A binder for this site must cover a greasy patch of leucine, isoleucine and methionine while accommodating the acidic side chains beside it. Burying hydrocarbon is generally favorable, but burying a carboxylate without a partner is costly. The target was a winged helix-turn-helix transcriptional regulator from Pirellulales.

Target sequence: MSEEAAGKETDLGRWEERARLLRTIAQPIRLMILESLCEGPQCVADINALIAIPQPHLSQHIAALREAKLIACHVNGSLRCYYILKPTLVRRLIRLLSAEHAERERDRAAVIREARRRRESRGPKPGSANRTGG

Starting minibinder: QSLIARVARRVSRGNPYLHFFAFRFLRRAERADIRDPEAFVRRSAREFERSVAARMVGLSRRSLRRLFRRALRLYLAERRQ

Nothing was measured in a lab: the structures were predicted, and each effect was judged from the computed interface. The binder met the target mainly through its second and fourth helices. Each trial made one or more swaps in the parent, meaning the best design up to that point.

The first trial, A53I, was predicted to stabilize the complex. In the binder's fourth helix, Ala53 had touched the target's Met32, and isoleucine reached Leu31 as well. The larger branched side chain probably filled this nonpolar spot better, although the binder's Val52 lost Leu31 and its Pro16 lost the target's Ile53. The variant became the parent.

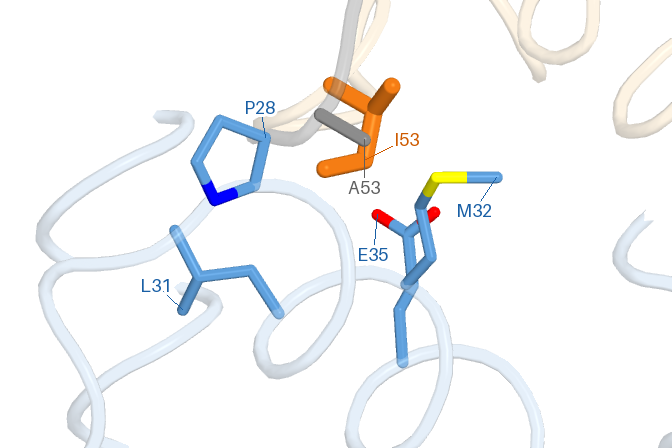
A53I near the target's Pro28, Leu31, Met32 and Glu35, with the old side chain gray, the new one orange and target residues blue. In every panel, a dashed line is a polar contact in that particular model; a bond that most other predictions lack is treated as absent in the text.

R50N left predicted binding about the same, and the parent stayed. This position in the binder's third helix hydrogen-bonded to the target's Ser98 through its own backbone, which asparagine could do just as well.

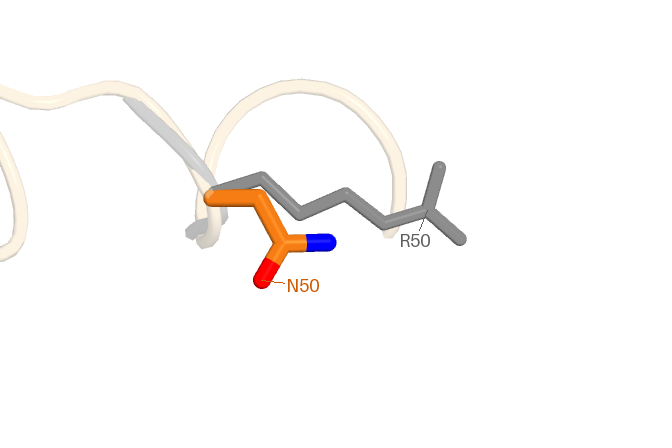
R50N, with no target residue close enough to be drawn.

With H19W, the binder was predicted to bind far more weakly. His19, in its second helix, had rested against the target's Leu50 and Ala52. The tryptophan variant could not be placed reliably, perhaps because the double ring was too bulky there.

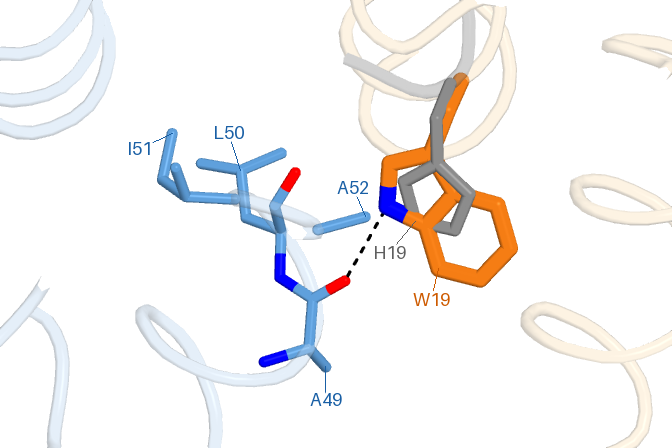
H19W beside the target's Ala49, Leu50, Ile51 and Ala52.

R55S made no appreciable difference to predicted stability and was not kept. Arg55, in the binder's fourth helix, had lain against the target's Ser98 and hydrogen-bonded to its backbone. Serine made no lasting contact, while the binder's Pro16 regained the target's Ile53. The arginine's interactions appeared dispensable.

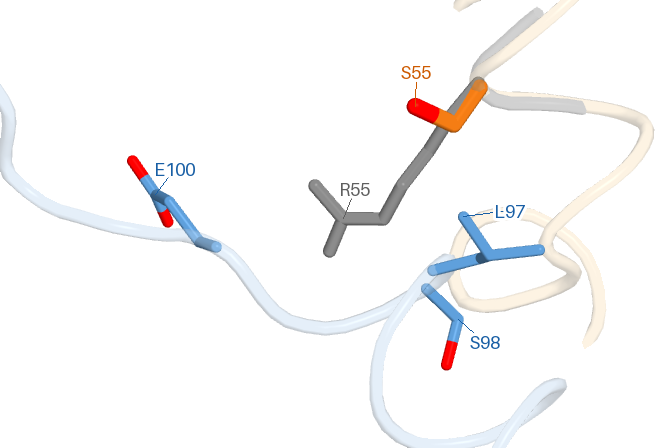
R55S near the target's Leu97, Ser98 and Glu100.

H19G was predicted to destabilize the complex greatly. Without a side chain, the binder's position 19 lost the target's Ala52 and only grazed Leu50. Glycine's flexibility may also have loosened the helix.

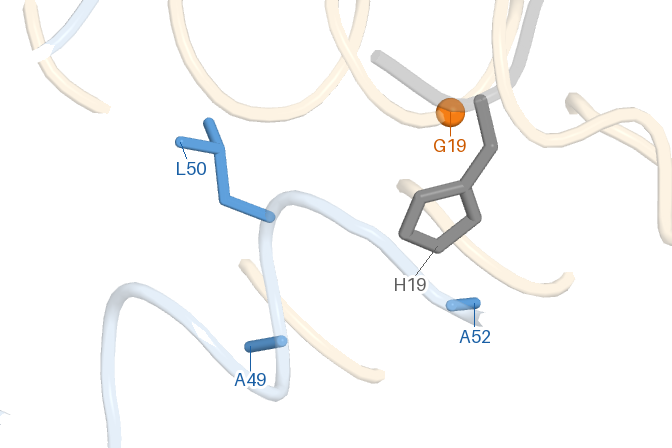
H19G with the target's Ala49, Leu50 and Ala52.

The R24M variant was predicted to bind much more weakly. Arg24, in the binder's second helix, had formed salt bridges with the target's Glu35 and Glu39 while leaning on Leu50. Methionine, long but uncharged, merely brushed Glu39 and Leu50. The binder's Arg28, Arg50 and Ser51 lost polar contacts too, suggesting that Arg24 anchored a wider network, and new contacts from its Pro16 and Val57 did not compensate.

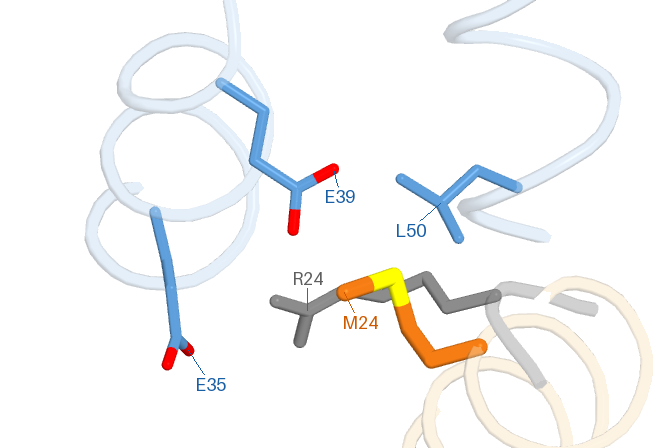
R24M facing the target's Glu35, Glu39 and Leu50.

Together, P16Y and F20M were predicted to destabilize the complex severely. In the binder's second helix, Pro16 had skimmed the target's surface, while Phe20 had sat against its Met32, Ser36 and Leu50. No dependable arrangement emerged for the variant. Losing the ring at 20 or crowding position 16 could each have been responsible.

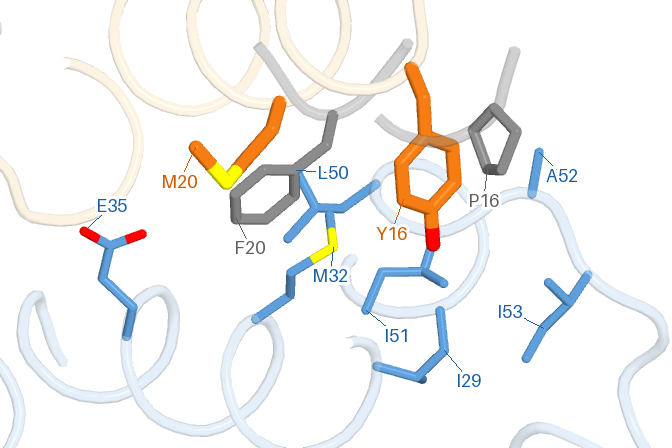
P16Y and F20M around the target's Ile29, Met32, Leu50 and Ile53.

H19F was predicted to bind far more weakly. Phenylalanine kept the binder's contact with the target's Leu50 but lost Ala52. Since larger, smaller and purely nonpolar replacements had all fared badly, histidine's compact, polar ring seemed to matter. In the starting model it had hydrogen-bonded to the backbone of the target's Ala49, which phenylalanine's ring cannot do.

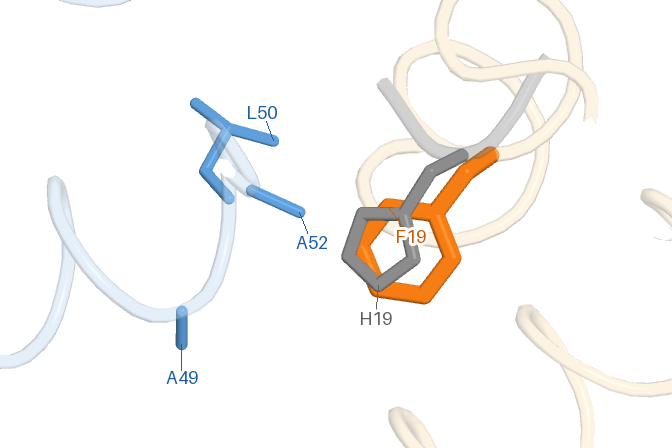
H19F beside the target's Ala49, Leu50 and Ala52.

Predicted binding was essentially unchanged by R50H, so the parent remained. The backbone hydrogen bond to the target's Ser98 survived again, and the binder's Arg55 picked up a contact with the target's Glu100. The side chain at 50 seemed to contribute little.

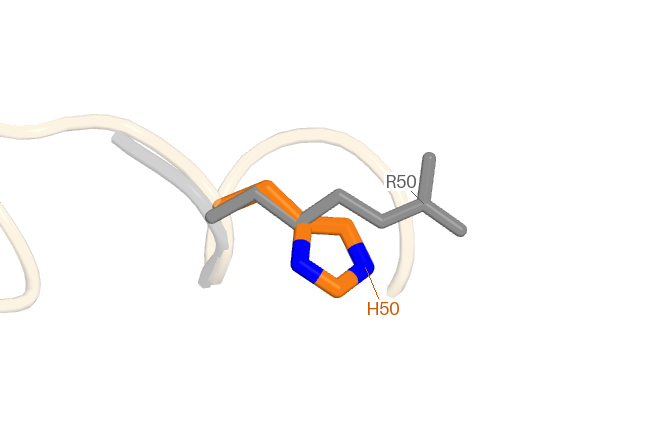
R50H, with no target residue near enough to appear.

Y17F was about neutral for predicted stability and was not adopted. In the binder's second helix, either ring covered the target's Pro28 and Met32, so the hydroxyl looked unnecessary. Elsewhere, the binder's Val52 lost its backbone hydrogen bond to the target's Glu35, and its Pro16 met the target's Ile53.

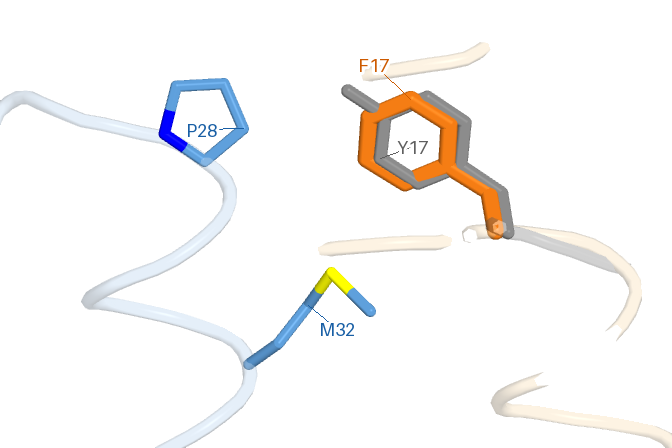
Y17F against the target's Pro28 and Met32.

The pair F23L and R28E was predicted to bind much more weakly. In the binder's second helix, Phe23 had spanned the target's Ala49 and Leu50, but leucine reached only Leu50. The binder's Arg28 had formed a salt bridge with the target's Glu39, whereas glutamate found no steady partner. The binder's Arg27 also lost Glu39, and its Ser51 and Val52 lost their bonds to Glu35, despite some gains elsewhere. Charge repulsion was plausible, but neither swap was tested alone.

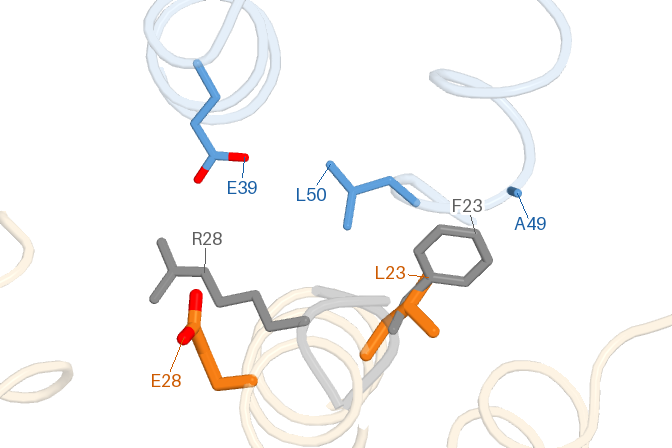
F23L and R28E near the target's Glu39, Ala49 and Leu50.

F20Y was predicted to bind more tightly. The binder's ring stayed against the target's Met32 and Leu50, gave up Ser36 and gained a hydrogen bond to Glu35, while the binder's Pro16 regained the target's Ile53. Tyrosine probably suited this boundary by offering a ring to the greasy patch and a hydroxyl to the acid. This variant became the parent.

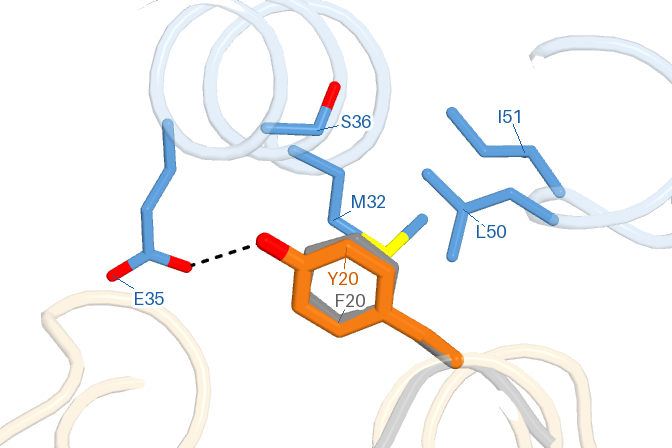
F20Y among the target's Met32, Glu35, Ser36, Leu50 and Ile51.

A large predicted destabilization followed Y20E. The binder's Tyr20 had linked the target's Met32, Leu50 and Glu35, and with glutamate the model found no convincing fit. The swap removed the ring and probably put a negative charge beside Glu35.

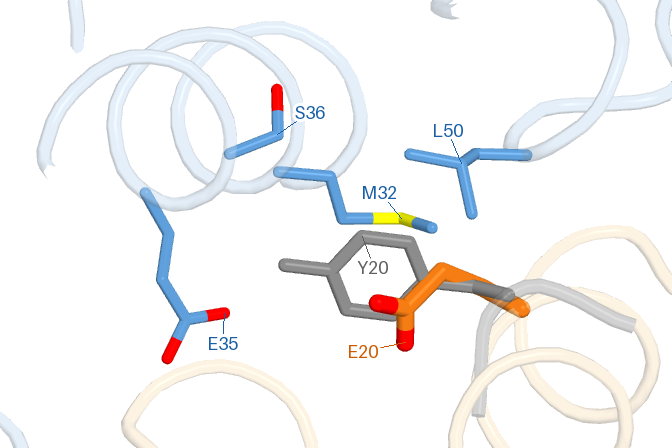
Y20E near the target's Met32, Glu35, Ser36 and Leu50.

Combining R24Y with R50M was predicted to destabilize the complex sharply, and the binder's placement became uncertain. Tyrosine could not reproduce Arg24's salt bridges to the target's Glu35 and Glu39. Given the earlier tolerance at the binder's position 50, R24Y was the likelier cause, though this trial did not isolate it.

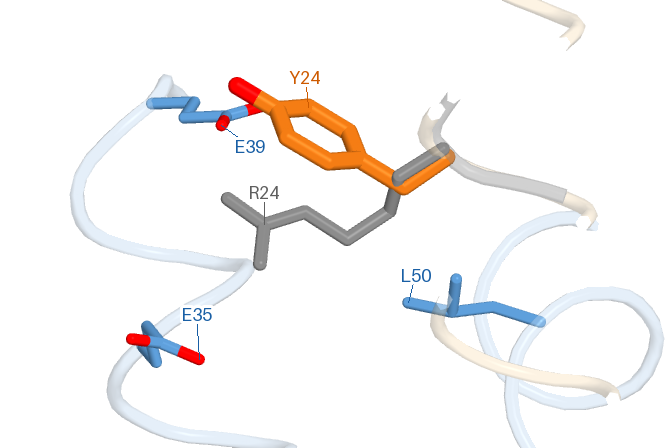
R24Y, laid onto the parent's pose, with the target's Glu35, Glu39 and Leu50.

P16L with F23Y was predicted to stabilize the complex. Where the binder's Pro16 had touched only the target's Ile53, leucine also reached Met32, Ile51 and Ala52. The binder's Tyr23 covered the target's Ala49 and Leu50, as phenylalanine had. The binder's Tyr20 gained a hydrogen bond to the backbone of the target's Met32, and its Arg27 formed a salt bridge with the target's Asp46. Broader nonpolar burial may have helped, but the credit belonged to the pair, and both swaps entered the new parent.

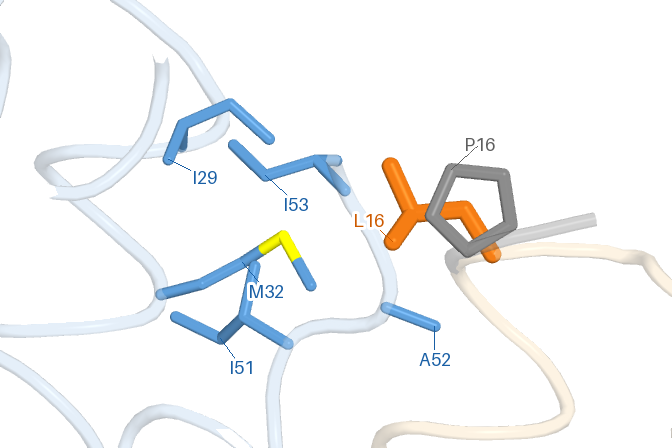
P16L beside the target's Ile29, Met32, Ile51, Ala52 and Ile53.

I53Q was predicted to bind far more weakly. Glutamine at the binder's position 53 kept the target's Met32 but lost Leu31. The binder's Val52 also lost the target's Ile94, and its Arg27 lost Asp46. A polar amide probably suited this hydrophobic spot poorly, consistent with the earlier advantage of isoleucine over alanine.

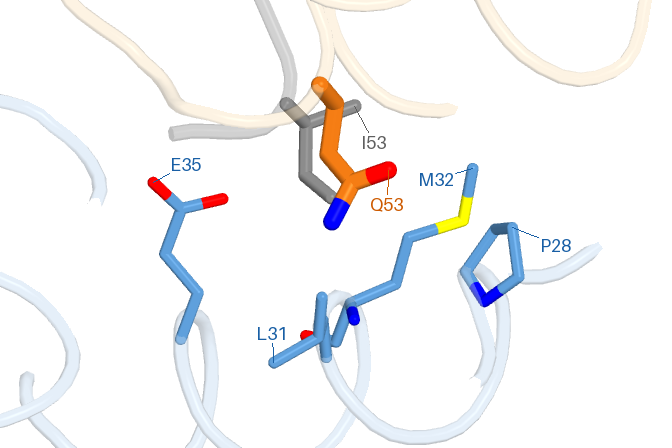
I53Q near the target's Pro28, Leu31, Met32 and Glu35.

Y20K and R27H together were predicted to destabilize the complex greatly, leaving no trustworthy binding geometry. In the parent, Tyr20 had engaged the target's Met32, Glu35 and Leu50, and Arg27 had paired with its Asp46. Lysine lacks the flat ring, and histidine is shorter than arginine and mostly neutral, so either loss could have mattered.

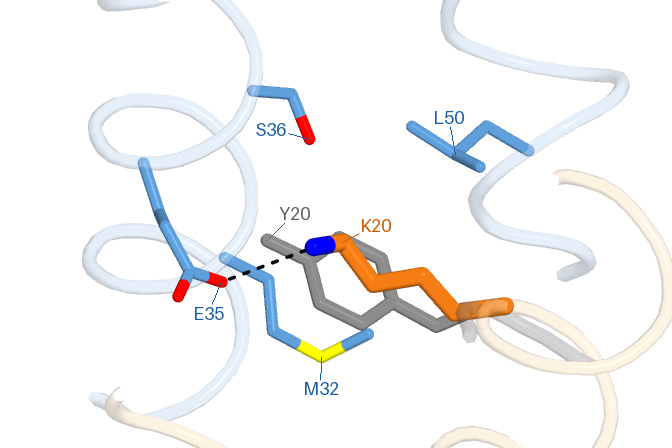
Y20K with the target's Met32, Glu35, Ser36 and Leu50.

L16I with R28H left predicted stability roughly level, and the parent was retained. The binder's Ile16 held the target's Ala52 and Ile53 but lost Met32 and Ile51. Its His28 hydrogen-bonded to the target's Glu39 in place of the salt bridge, and its Arg27 shifted from Asp46 to Glu39. That shift may have cushioned the loss of charge.

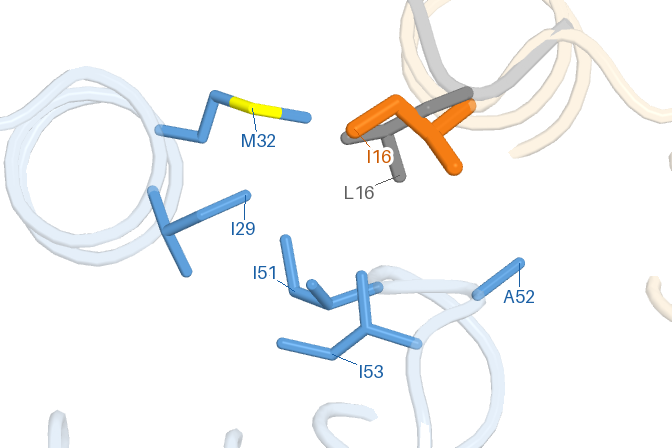
L16I beside the target's Ile29, Met32, Ile51, Ala52 and Ile53.

With Y20A and Y23T, the binder was predicted to bind much more weakly. Its tyrosines had covered the target's Met32, Ala49 and Leu50, and the variant could not be positioned with confidence. The small replacements presumably left that surface exposed, though their separate effects were unknown.

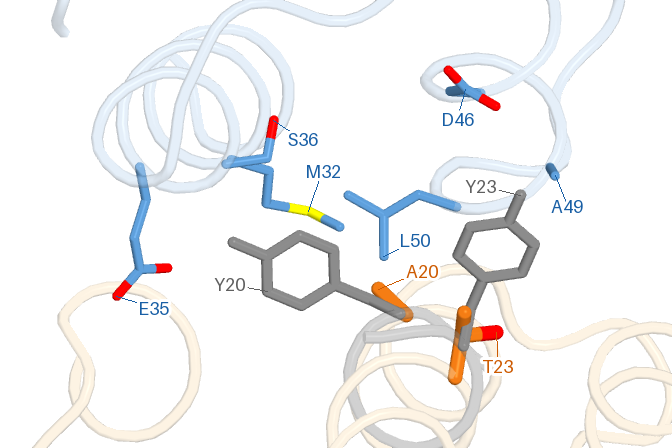
Y20A and Y23T near the target's Met32, Glu35, Ala49 and Leu50.

The best design overall carried A53I, F20Y, P16L and F23Y. It was predicted to bind far more tightly than the starting design, with a confidently modelled interface.

Final sequence: QSLIARVARRVSRGNLYLHYFAYRFLRRAERADIRDPEAFVRRSAREFERSVIARMVGLSRRSLRRLFRRALRLYLAERRQ

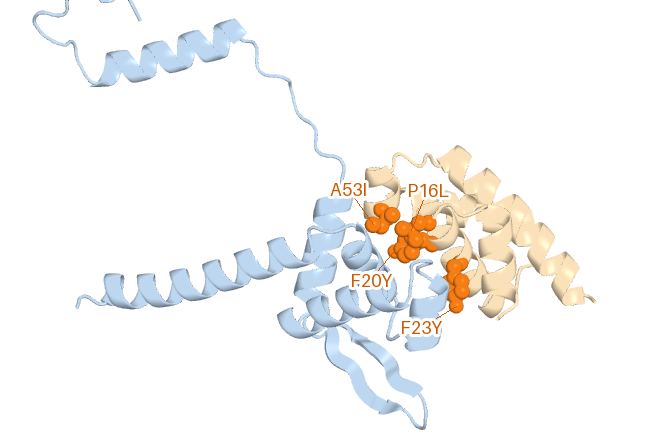
The final complex, with the target pale blue, the binder pale orange and side chains that differ from the start as orange spheres.

For this target, the predictions favor hydrophobic coverage bordered by partners for its acids. On the binder, they favor isoleucine at 53 against the target's Leu31 and Met32, and tyrosine at 20 joining Met32 and Leu50 to Glu35. They also favor histidine at 19 beside the target's Ala49 and Ala52, and arginine at 24 bridging its Glu35 and Glu39. With less certainty, they support leucine or isoleucine at binder position 16, aromatic rings at 17 and 23, and basic or hydrogen-bonding side chains at 27 and 28. Binder positions 50 and 55 appeared forgiving. The changes to avoid were replacing His19, removing the charge at 24, making 53 polar and giving up the ring at 20, and probably also placing acidic side chains opposite the target's glutamates.